# Mutating a nanobody against a Cyanophyceae low-complexity protein

The target is a low-complexity protein from Cyanophyceae, or possibly one domain of it: MKKLLFTACCVLPLAIAPQVRAENLTHLSQLLSSRQCQNCQLTRSGLANARLDGADLRGADLRQANLSRADLSLADLRGANLTGASLVGANLAGADLEGANLDGADLREAYLAGANFTNTSLRTFYIARAVGLLDAPVSAEQLYQWGFVEGENKNYRMAIAYYDAAANQEPDNGAIYLSRAIARYQLRDFAQAQQDATFAQTLFTSQGSTVGVDASQRLLDEIDLALNPKQDSGNTAGNILSAISSVLLRFFF

The starting nanobody, numbered sequentially along its chain: EVQLVESGGGLVQPGGSLTLSCAASGSISSFASMAWYRQAPGKKRELVAGILNGGLKYYADSVKGRFTISRDNAKNSVYLQMNSLRAEDTAVYYCAVREGLFDETRHWGQGTLVTVSS

A model of the two together, with the target as the first chain:
């Protein structure tokens, strides 16, 4: 076989591989040096602890980027794609998230007070201890799910705040009131817990949910024990509350 | 459109173990909950275990302590580790995905048969 010298000289279309990597590195460097990165390609970029306050990130592709504990206060994120990004502990105070996509983003411990959520997509359960999500114009269903997550993380005051917002939108949903009653019980607000559990039972009865009625009655029994202590009041309240929460969790599936 | 493919079923002795896998192809909501259901002959389909994107887990009382659900969000997959299997666990097992608490729509897999018999 003759040597195929022509193929060794011309085989690699060099423009494809280096240009793709160079553009990503260029955009990352541009962002970190100037905070001006409209429509930048920052997929999977490592930006943990980055100081990006006031940055222009309109239309940026930040899918699966690590923005944990980044300062994004007052950043312009309009139309940005943050799908699957880590924003754990990030500061998004006053950020403009109009039209941004945060589906699957990790928002645990994020600070989002004053952020603009107009047309923002926020389909994620990773919200425990986030601050400022009550300002988001989301459905009662989503507010309830967020409240449930906070309750399971023992953040009962925030759970109640989400349940309040959900109940304002859908006042006839028994699951909301039963969940709020559990959170109120955990805060030792027994009179309010009793009111919620009673109302939940009324709603479940009218809706034919025997499972909901039974769960409501079990909580009412625990509240009554807490209000009228007895010699053998039982310290199984945690097991009973766990069973009630398990019934409510089934509705997610 | 989401497509769900289960695998890992088969014949196993009482007390044995199996791992079921379900891979989702296509687009799924990152909000979606993933679950395993089962249907024994002549019985209604029942929820066995479920897992939320954030890691909260549910188990039916009949399987607590024996079954473990897990998910790998990067692979859009959910797993069911089944230990200490009993004859009453014999069923077709279905993977399911649900996109909302108040939305009754679920996406179902084709099912995988688990037979527990001596």
């Amino acid at each position: 076989m003759k040597k195929l010298l022509f193929t060794a000289c011309c085989v690699l279309p060099l423009a494809i591989a280096p240009q793709v990597r160079a553009e990503n590195l260029t955009h990352l460097s541009q962002l970190l040096s100037s905070r001006q990165c409209q429509n930048c390609q920052l997929t999977r970029s490592g930006l943990a602890n980055a100081r990006l306050d006031g940055a222009d990130l309109r239309g940026a592709d930040l899918r699966q980027a690590n923005l944990s504990r980044a300062d994004l206060s007052l950043a312009d994120l309009r139309g940005a794609n943050l799908t699957g990004a880590s924003l754990v502990g990030a500061n998004l105070a006053g950020a403009d998230l109009e039209g941004a996509n945060l589906d699957g983003a990790d928002l645990r411990e994020a600070y989002l007070a004053g952020a603009n959520f107009t047309n923002t997509s926020l389909r994620t359960f990773y919200i425990a201890r986030a601050v400022g999500l009550l300002d988001a114009p989301v459905s009662a269903e989503q507010l309830y799910q967020w409240g449930f997550v906070e309750g399971e993380n023992k953040n009962y005051r925030m759970a109640i705040a989400y349940y309040d917002a959900a109940a304002n939108q859908e006042p006839d949903n028994g699951a909301i009131y039963l969940s709020r009653a559990i959170a109120r019980y955990q805060l030792r607000d027994f009179a309010q817990a009793q009111q919620d559990a009673t109302f939940a039972q009324t709603l479940f009865t009218s809706q034919g949910s025997t499972v909901g009625v039974d769960a409501s009655q079990r909580l009412l029994d625990e509240i009554d024990l807490a209000l009228n202590p007895k010699q053998d009041s039982g310290n199984t309240a945690g097991n009973i509350l766990s069973a009630i929460s398990s019934v409510l969790l089934r509705f997610f599936f | 459109e989401v497509q769900l493919v289960e695998s890992g079923g088969g014949l196993v002795q009482p007390g044995g173990s199996l791992t079921l896998s379900c891979a989702a192809s296509g687009s799924i909501s990152s909000f979606a909950s993933m679950a395993w259901y089962r249907q024994a002959p002549g019985k209604k389909r029942e929820l066995v275990a479920g897992i939320l994107n954030g890691g909260l887990k549910y188990y039916a009382d009949s399987v607590k302590g024996r079954f473990t659900i897990s998910r790998d969000n990067a692979k859009n997959s959910v797993y069911l580790q089944m230990n200490s299997l009993r004859a009453e666990d014999t069923a077709v097992y279905y993977c399911a995905v649900r996109e909302g608490l108040f939305d009754e729509t679920r996406h179902w897999g084709q099912g995988t048969l688990v037979t527990v018999s001596s």

All structures and outcomes here come from computation, and none has been measured in the laboratory.

## CDR1 and CDR2

What happens when the binder takes Ser30Tyr, Ser33Tyr, Gly50Met and Leu56Arg together?

Prediction: Predicted binding is far weaker, and the starting design remains the incumbent, the best so far. There, binder Ser30 and Ser33 hydrogen-bond to the target backbone, Gly50 lies beside target Phe253, and Leu56 rests against target Glu152. The mutant cannot be placed reliably, so crowding by the larger side chains is only an inference.

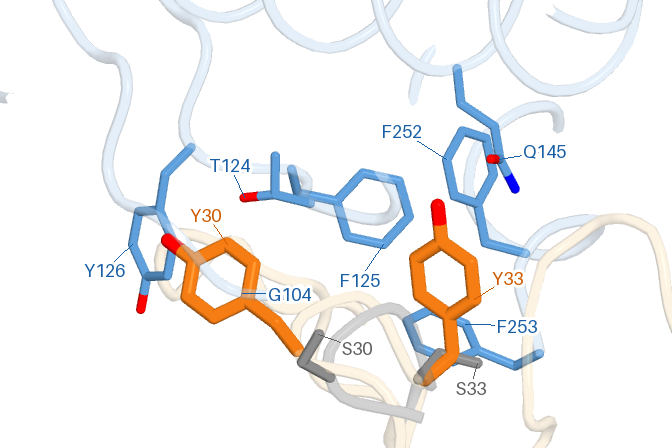
Ser30Tyr and Ser33Tyr overlaid on the incumbent's pose near target Gly104, Phe252 and Phe253, with old side chains gray, new ones orange and target residues blue. Throughout, dashed lines are the polar contacts of just the one model drawn; the discussion ignores those that don't recur across predictions.

How does Ser29Ala fare?

Prediction: It is predicted to be neutral and is not kept. Binder residue 29 only grazes the target near Arg123, with or without its hydroxyl. Neighboring Ser30 and Phe31 lose contacts with that target loop, while binder Phe102 gains one with target Glu170.

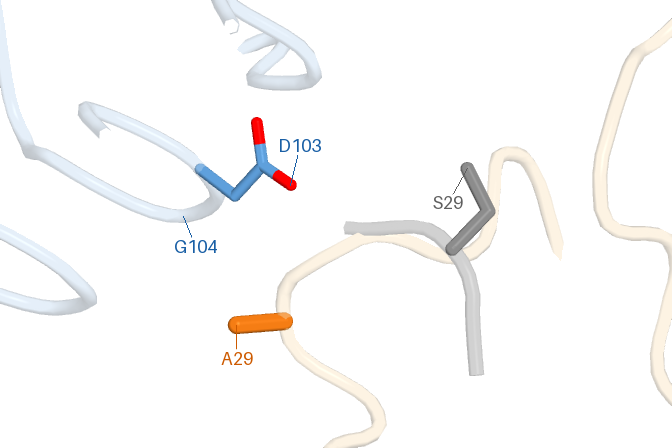
Ser29Ala near target Asp103 and Gly104, with the old binder overlaid on the new pose.

What does Asn53Thr do?

Prediction: Predicted affinity is essentially unchanged, so the incumbent stays. Binder Asn53 lies against target Tyr126 and hydrogen-bonds to it through the backbone. Threonine leans on target Phe125 instead, and one aromatic partner may substitute for the other.

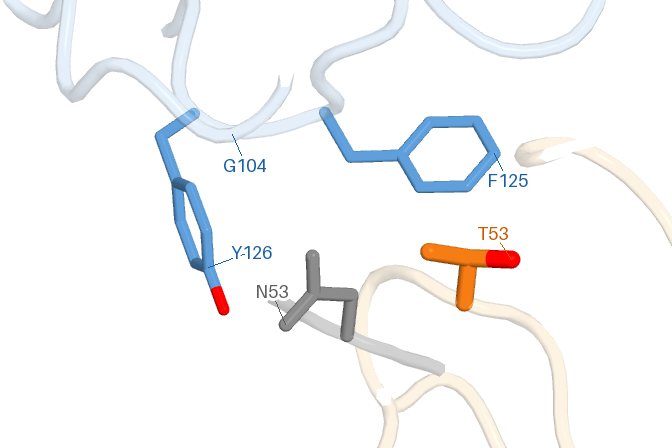
Asn53Thr with target Gly104, Phe125 and Tyr126.

What is the effect of Gly50Lys?

Prediction: The mutation is predicted to diminish binding sharply and is dropped. Binder Gly50 just brushes target Phe253, and the lysine design has no dependable bound structure. A long, charged side chain probably intrudes on the space this aromatic ring occupies.

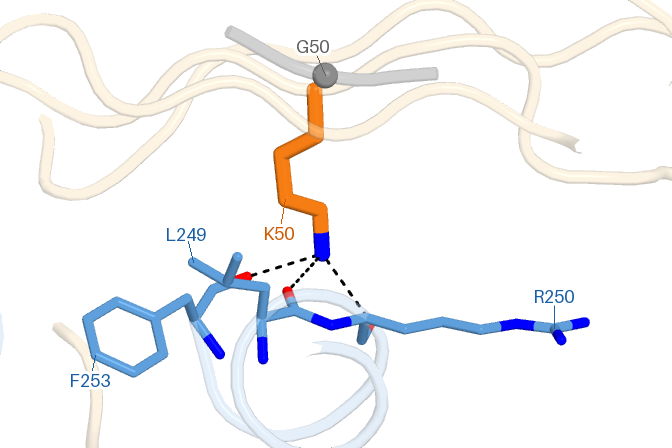
Gly50Lys with target Leu249, Arg250 and Phe253.

What about Ser29Thr?

Prediction: Predicted binding is about the same, and serine stays. Threonine skims target Asp103, Gly104 and Arg123, while binder Ser30 and Phe31 lose the same contacts as with alanine. Position 29 appears peripheral and tolerant of small side chains.

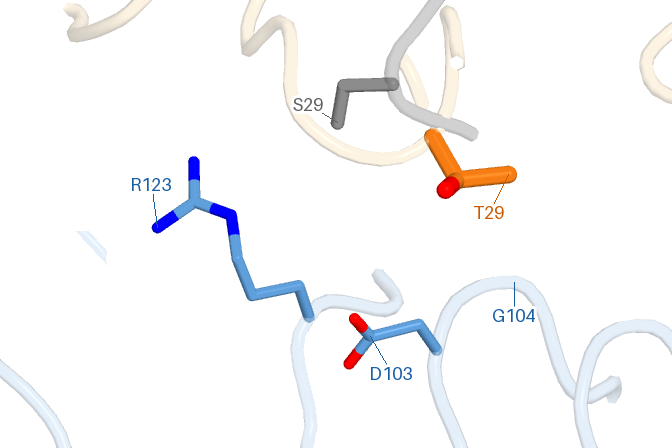
Ser29Thr with target Asp103, Gly104 and Arg123.

## Around the target's aromatic tail

How does a design with Phe31Tyr, Ser33Tyr, Arg98Asn and Leu101Tyr compare?

Prediction: Its predicted affinity is much lower, and it is set aside. In the incumbent, binder Ser33 and Arg98 hydrogen-bond to the backbone of target Phe252 and Phe251, respectively, and both touch Phe253. Binder Phe31 and Leu101 both meet target Gln145. Shortening Arg98 or adding tyrosine bulk could disturb this fit, but no reliable model separates the causes.

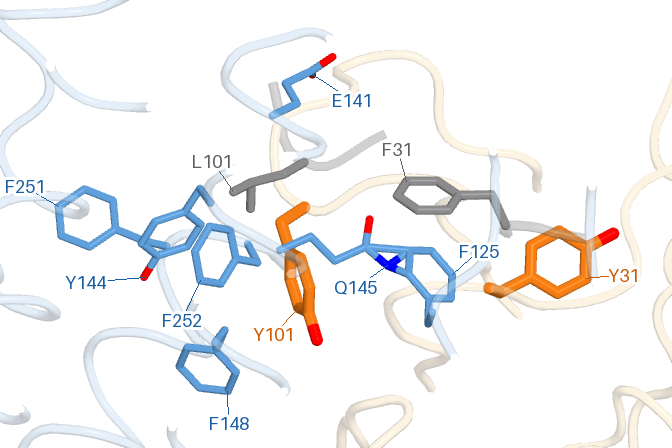
Leu101Tyr and Phe31Tyr with target Phe125, Glu141, Tyr144, Gln145 and Phe252.

What follows from Ser29Thr, Ser30Arg, Gly50Ala and Leu52Arg?

Prediction: The set is predicted to be strongly deleterious and is not adopted. Binder Leu52 normally nestles among target Phe125, Leu249, Phe252 and Phe253. Burying arginine in so oily a patch is a plausible cost, although the mutant's placement is uncertain and the other mutations may contribute.

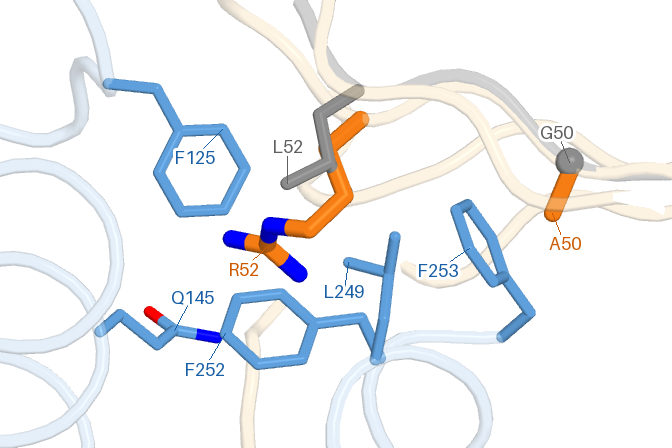
Leu52Arg and Gly50Ala overlaid on the incumbent's pose, with target Phe125, Leu249, Phe252 and Phe253.

And Gly50Ser, Gly54Gln, Leu56Asn and Phe102Glu?

Prediction: Predicted binding is much weaker, so the incumbent holds. The design replaces hydrophobic binder residues that meet target Glu152 (Leu56) and target Glu141 and Asn173 (Phe102). A glutamate at 102 could also repel Glu141, though no trustworthy complex emerges to show it.

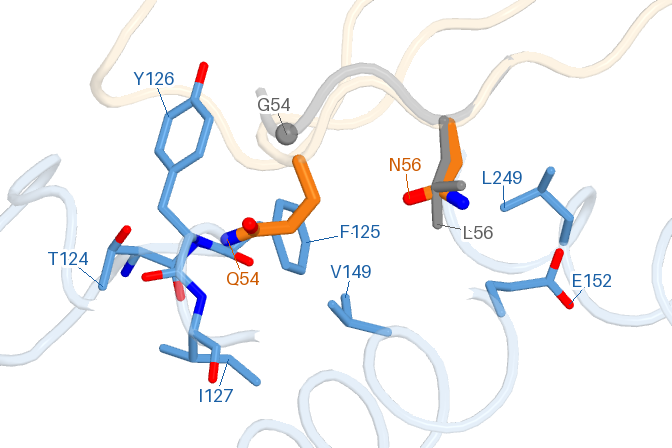
Leu56Asn and Gly54Gln overlaid on the incumbent's pose, with target Phe125, Tyr126 and Glu152.

What does Tyr58Gly do?

Prediction: It is predicted to boost binding, and this design becomes the incumbent. Binder Tyr58 lies against target Ser246, Leu249, Arg250 and Phe253, whereas glycine hardly reaches Leu249 and Phe253. Binder Ser30, Phe31 and Leu52 also lose contacts, so the contacts do not explain the gain. Perhaps removing the ring lets the target's tail settle more comfortably.

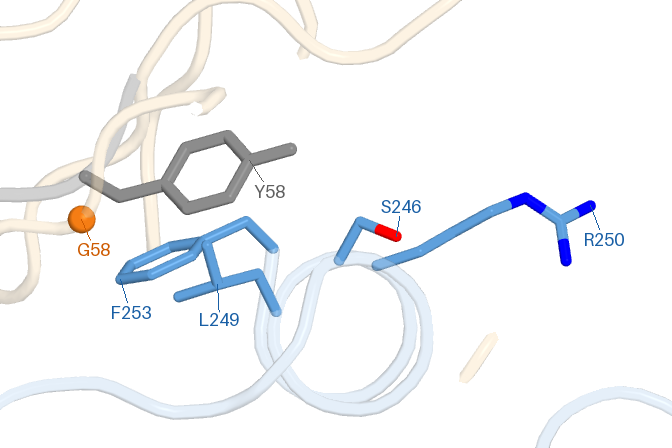
Tyr58Gly with target Ser246, Leu249, Arg250 and Phe253.

## CDR3 and its neighboring loops

With Gly58 in place, what comes of Phe31Arg, Asn53Thr, Leu56His and Leu101His?

Prediction: Predicted affinity is far lower, and none is carried forward. In the incumbent, binder Leu56 sits against target Phe148 and Glu152, and binder Leu101 against target Tyr144 and Gln145. The more polar histidines may suit these partly aromatic surfaces poorly, but the complex is too uncertain to single out any mutation.

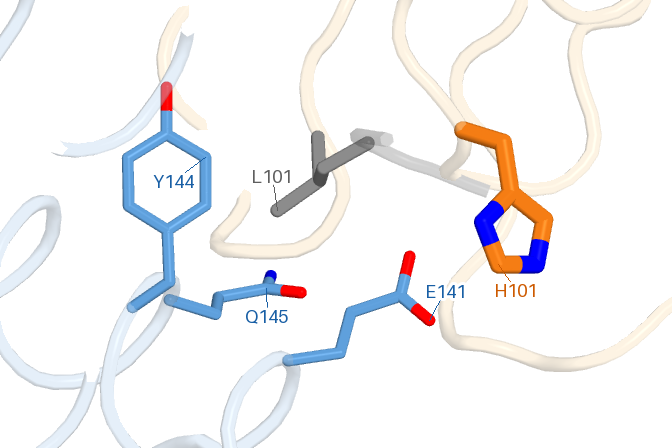
Leu101His overlaid on the incumbent's pose, with target Glu141, Tyr144 and Gln145.

How do Ser30Met, Phe31Asp, Ile51Val and Arg106Glu fare together?

Prediction: They are predicted to diminish binding greatly and are discarded. Binder residues 30, 31 and 51 touch the target only lightly, but Arg106 hydrogen-bonds to the backbone of target Arg250 and Phe253. A glutamate side chain cannot donate such bonds, making it a suspect, though the design yields no convincing structure.

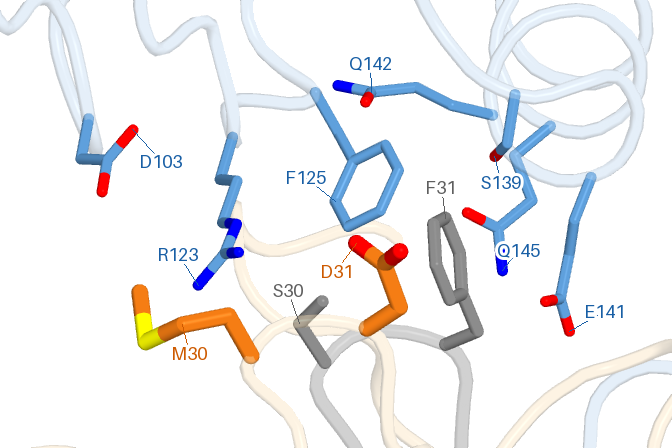
Phe31Asp and Ser30Met with target Arg123, Phe125, Glu141 and Gln145.

What is the result of Gly50Phe, Asn53Leu, Lys57Gln and Glu104Ala?

Prediction: Far weaker predicted binding leaves the incumbent in place. Binder Lys57 has no lasting target contact, Asn53 rests on target Phe125, and Glu104 hydrogen-bonds to target Ser209. Alanine would forfeit that bond, and a ring at position 50 could collide with target Phe253. Both are inferences, since the binding mode is unresolved.

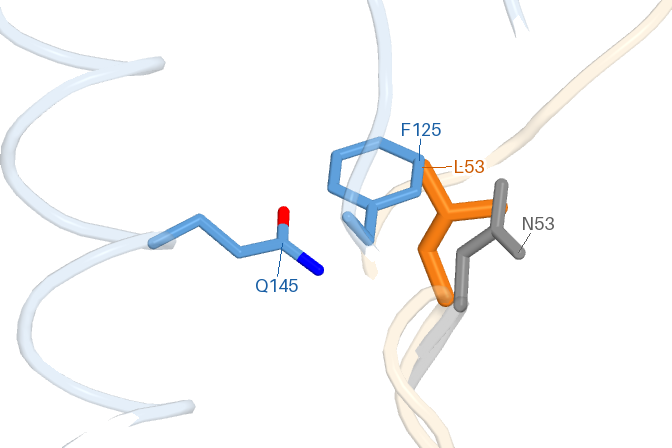
Asn53Leu overlaid on the incumbent's pose, with target Phe125 and Gln145.

What if the binder carries Ser30Arg, Ser33Glu, Gly54Glu and Phe102Ile?

Prediction: This combination is predicted to be highly deleterious and is not kept. Binder Phe102 spreads across target Ala140, Glu141, Tyr144, Glu170, Asn173 and Ile176, a patch isoleucine may cover less well. The new glutamates would also bring charge near target Phe253 and Glu152. With no credible placement, the cause stays open.

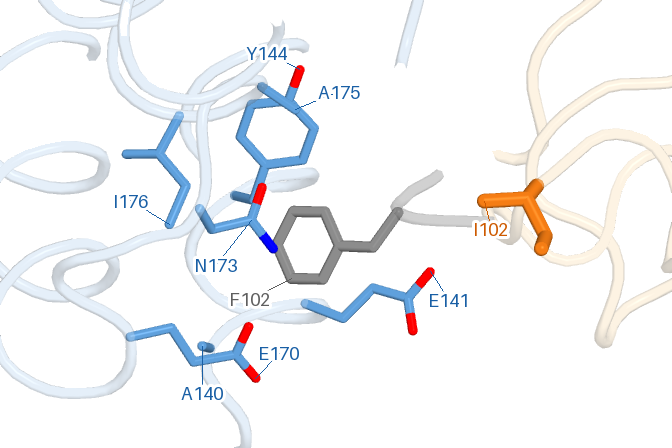
Phe102Ile overlaid on the incumbent's pose, with target Glu141, Tyr144, Asn173 and Ile176.

Where do Ser30Thr, Ile51Val, Gly58Arg and Arg106Tyr lead?

Prediction: Predicted affinity is much lower, and the incumbent stands. The design returns bulk to binder position 58, beside target Leu249 and Phe253, and removes an arginine that bonds to the tail's backbone. Either could matter, but the new contacts cannot be modelled with confidence.

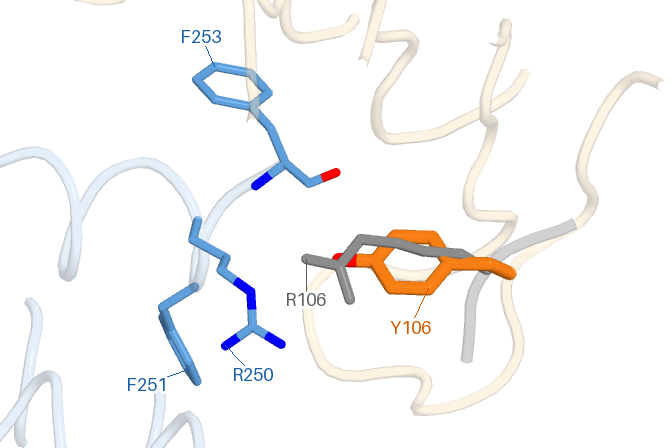
Arg106Tyr overlaid on the incumbent's pose, with target Arg250, Phe251 and Phe253.

## CDR2 beside target Phe125

What does Gly54Asp do?

Prediction: Predicted binding is far weaker, so the design is dropped. Binder Gly54 lies just within reach of target Phe125 and Glu152, and the mutant finds no well-defined position. In the incumbent's arrangement, aspartate may be repelled by Glu152 or strain a turn that suits glycine.

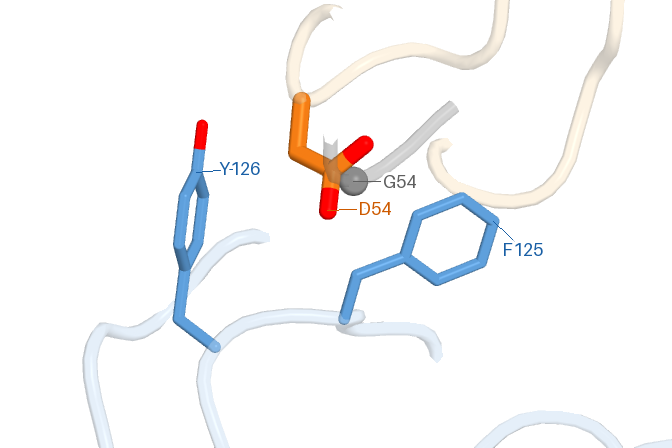
Gly54Asp with target Phe125 and Tyr126.

What about Gly54Asp together with Leu56Phe, Gly100Lys and Thr105Val?

Prediction: Predicted affinity is far higher, and this design becomes the incumbent. The binder shifts, and its Asp54 now lies against target Arg123 and hydrogen-bonds to target Gln145. Where Leu56 meets target Phe148 and Glu152, Phe56 joins an aromatic cluster of target Phe125, Phe148 and Phe253. Binder Arg98 gains a bond to the backbone of target Arg250, although binder Arg106 comes close to that residue's like charge.

Binder Lys100 only grazes target Glu141, as glycine does, and position 105 still makes no steady contact. Phe56 may favor an arrangement that gives aspartate suitable partners, but no design isolates the source of the gain.

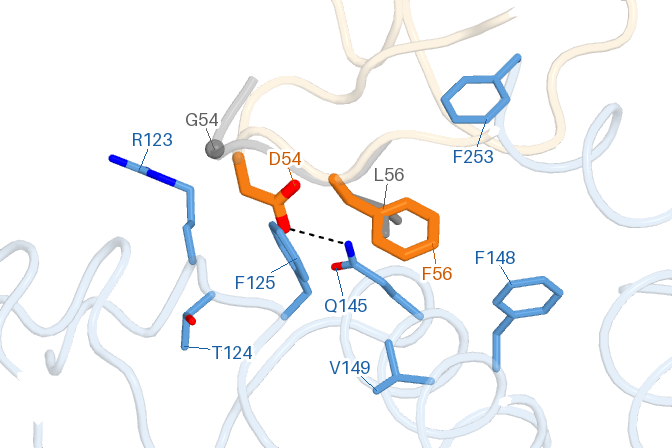
Leu56Phe and Gly54Asp near target Arg123, Phe125, Gln145, Phe148 and Phe253, with the old binder overlaid on the new pose.

How does Leu52Ile fare?

Prediction: It is predicted to be strongly deleterious, and leucine stays. Binder Leu52 presses against target Phe252 and Phe253, while isoleucine trades Phe252 for Phe125. Binder Asp54 loses target Arg123 and Gln145, and binder Leu47 loses target Arg250. Branching closer to the backbone may displace the loop despite similar hydrophobicity.

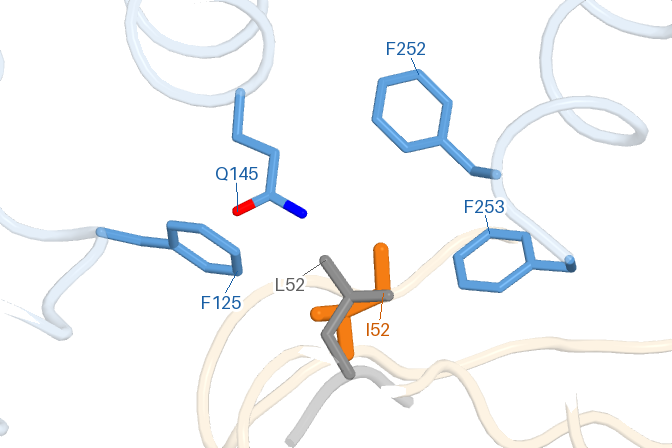
Leu52Ile with target Phe125, Gln145, Phe252 and Phe253.

## The whole interface

The best design carries Gly54Asp, Leu56Phe, Tyr58Gly, Gly100Lys and Thr105Val. Its predicted binding is far stronger than that of the starting design, and its interface is modelled with confidence.

Its sequence is: EVQLVESGGGLVQPGGSLTLSCAASGSISSFASMAWYRQAPGKKRELVAGILNDGFKGYADSVKGRFTISRDNAKNSVYLQMNSLRAEDTAVYYCAVREKLFDEVRHWGQGTLVTVSS

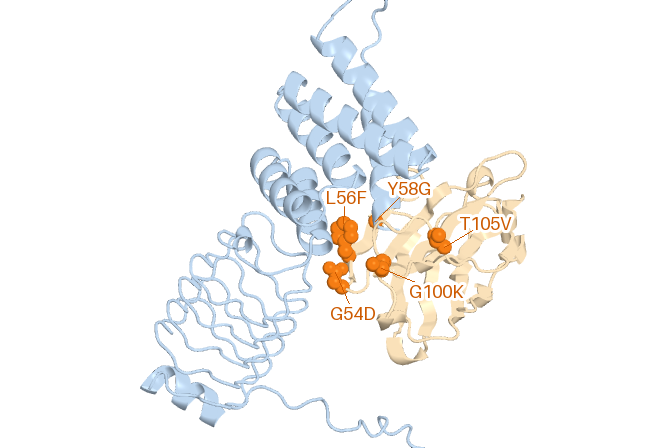
The final complex, with the target pale blue, the binder pale orange and side chains that differ from the start as orange spheres.

What does this target want from a binder?

The predictions favor a binder that holds the target's tail, Leu249 to Phe253, by both side chains and backbone. Binder Leu47, Leu52 and Phe56 supply hydrophobic surface around target Phe253, and leucine's shape appears to matter at 52. Binder Ser33, Tyr37, Arg98 and Arg106 hydrogen-bond to the tail's backbone, which suggests keeping hydroxyls and arginines there, although none is mutated alone.

Beside the tail, the models favor hydrophobic binder Leu101 and Phe102 against the target helix bearing Glu141, and they place binder Asp61 in a hydrogen bond with target Ser242. Glycine is preferred to tyrosine at binder position 58. Asp54 is favored only in the design that also carries Phe56, Lys100 and Val105.

The predictions argue against lysine at binder position 50, isoleucine at 52 and aspartate alone at 54. Every design that replaces Gly50 fares poorly, so leaving that space open looks safest. Less directly, the combined mutations warn against bulk at 33, charge at 52 and loss of the arginines at 98 and 106. Small substitutions at 29, or threonine at 53, are predicted to make little difference.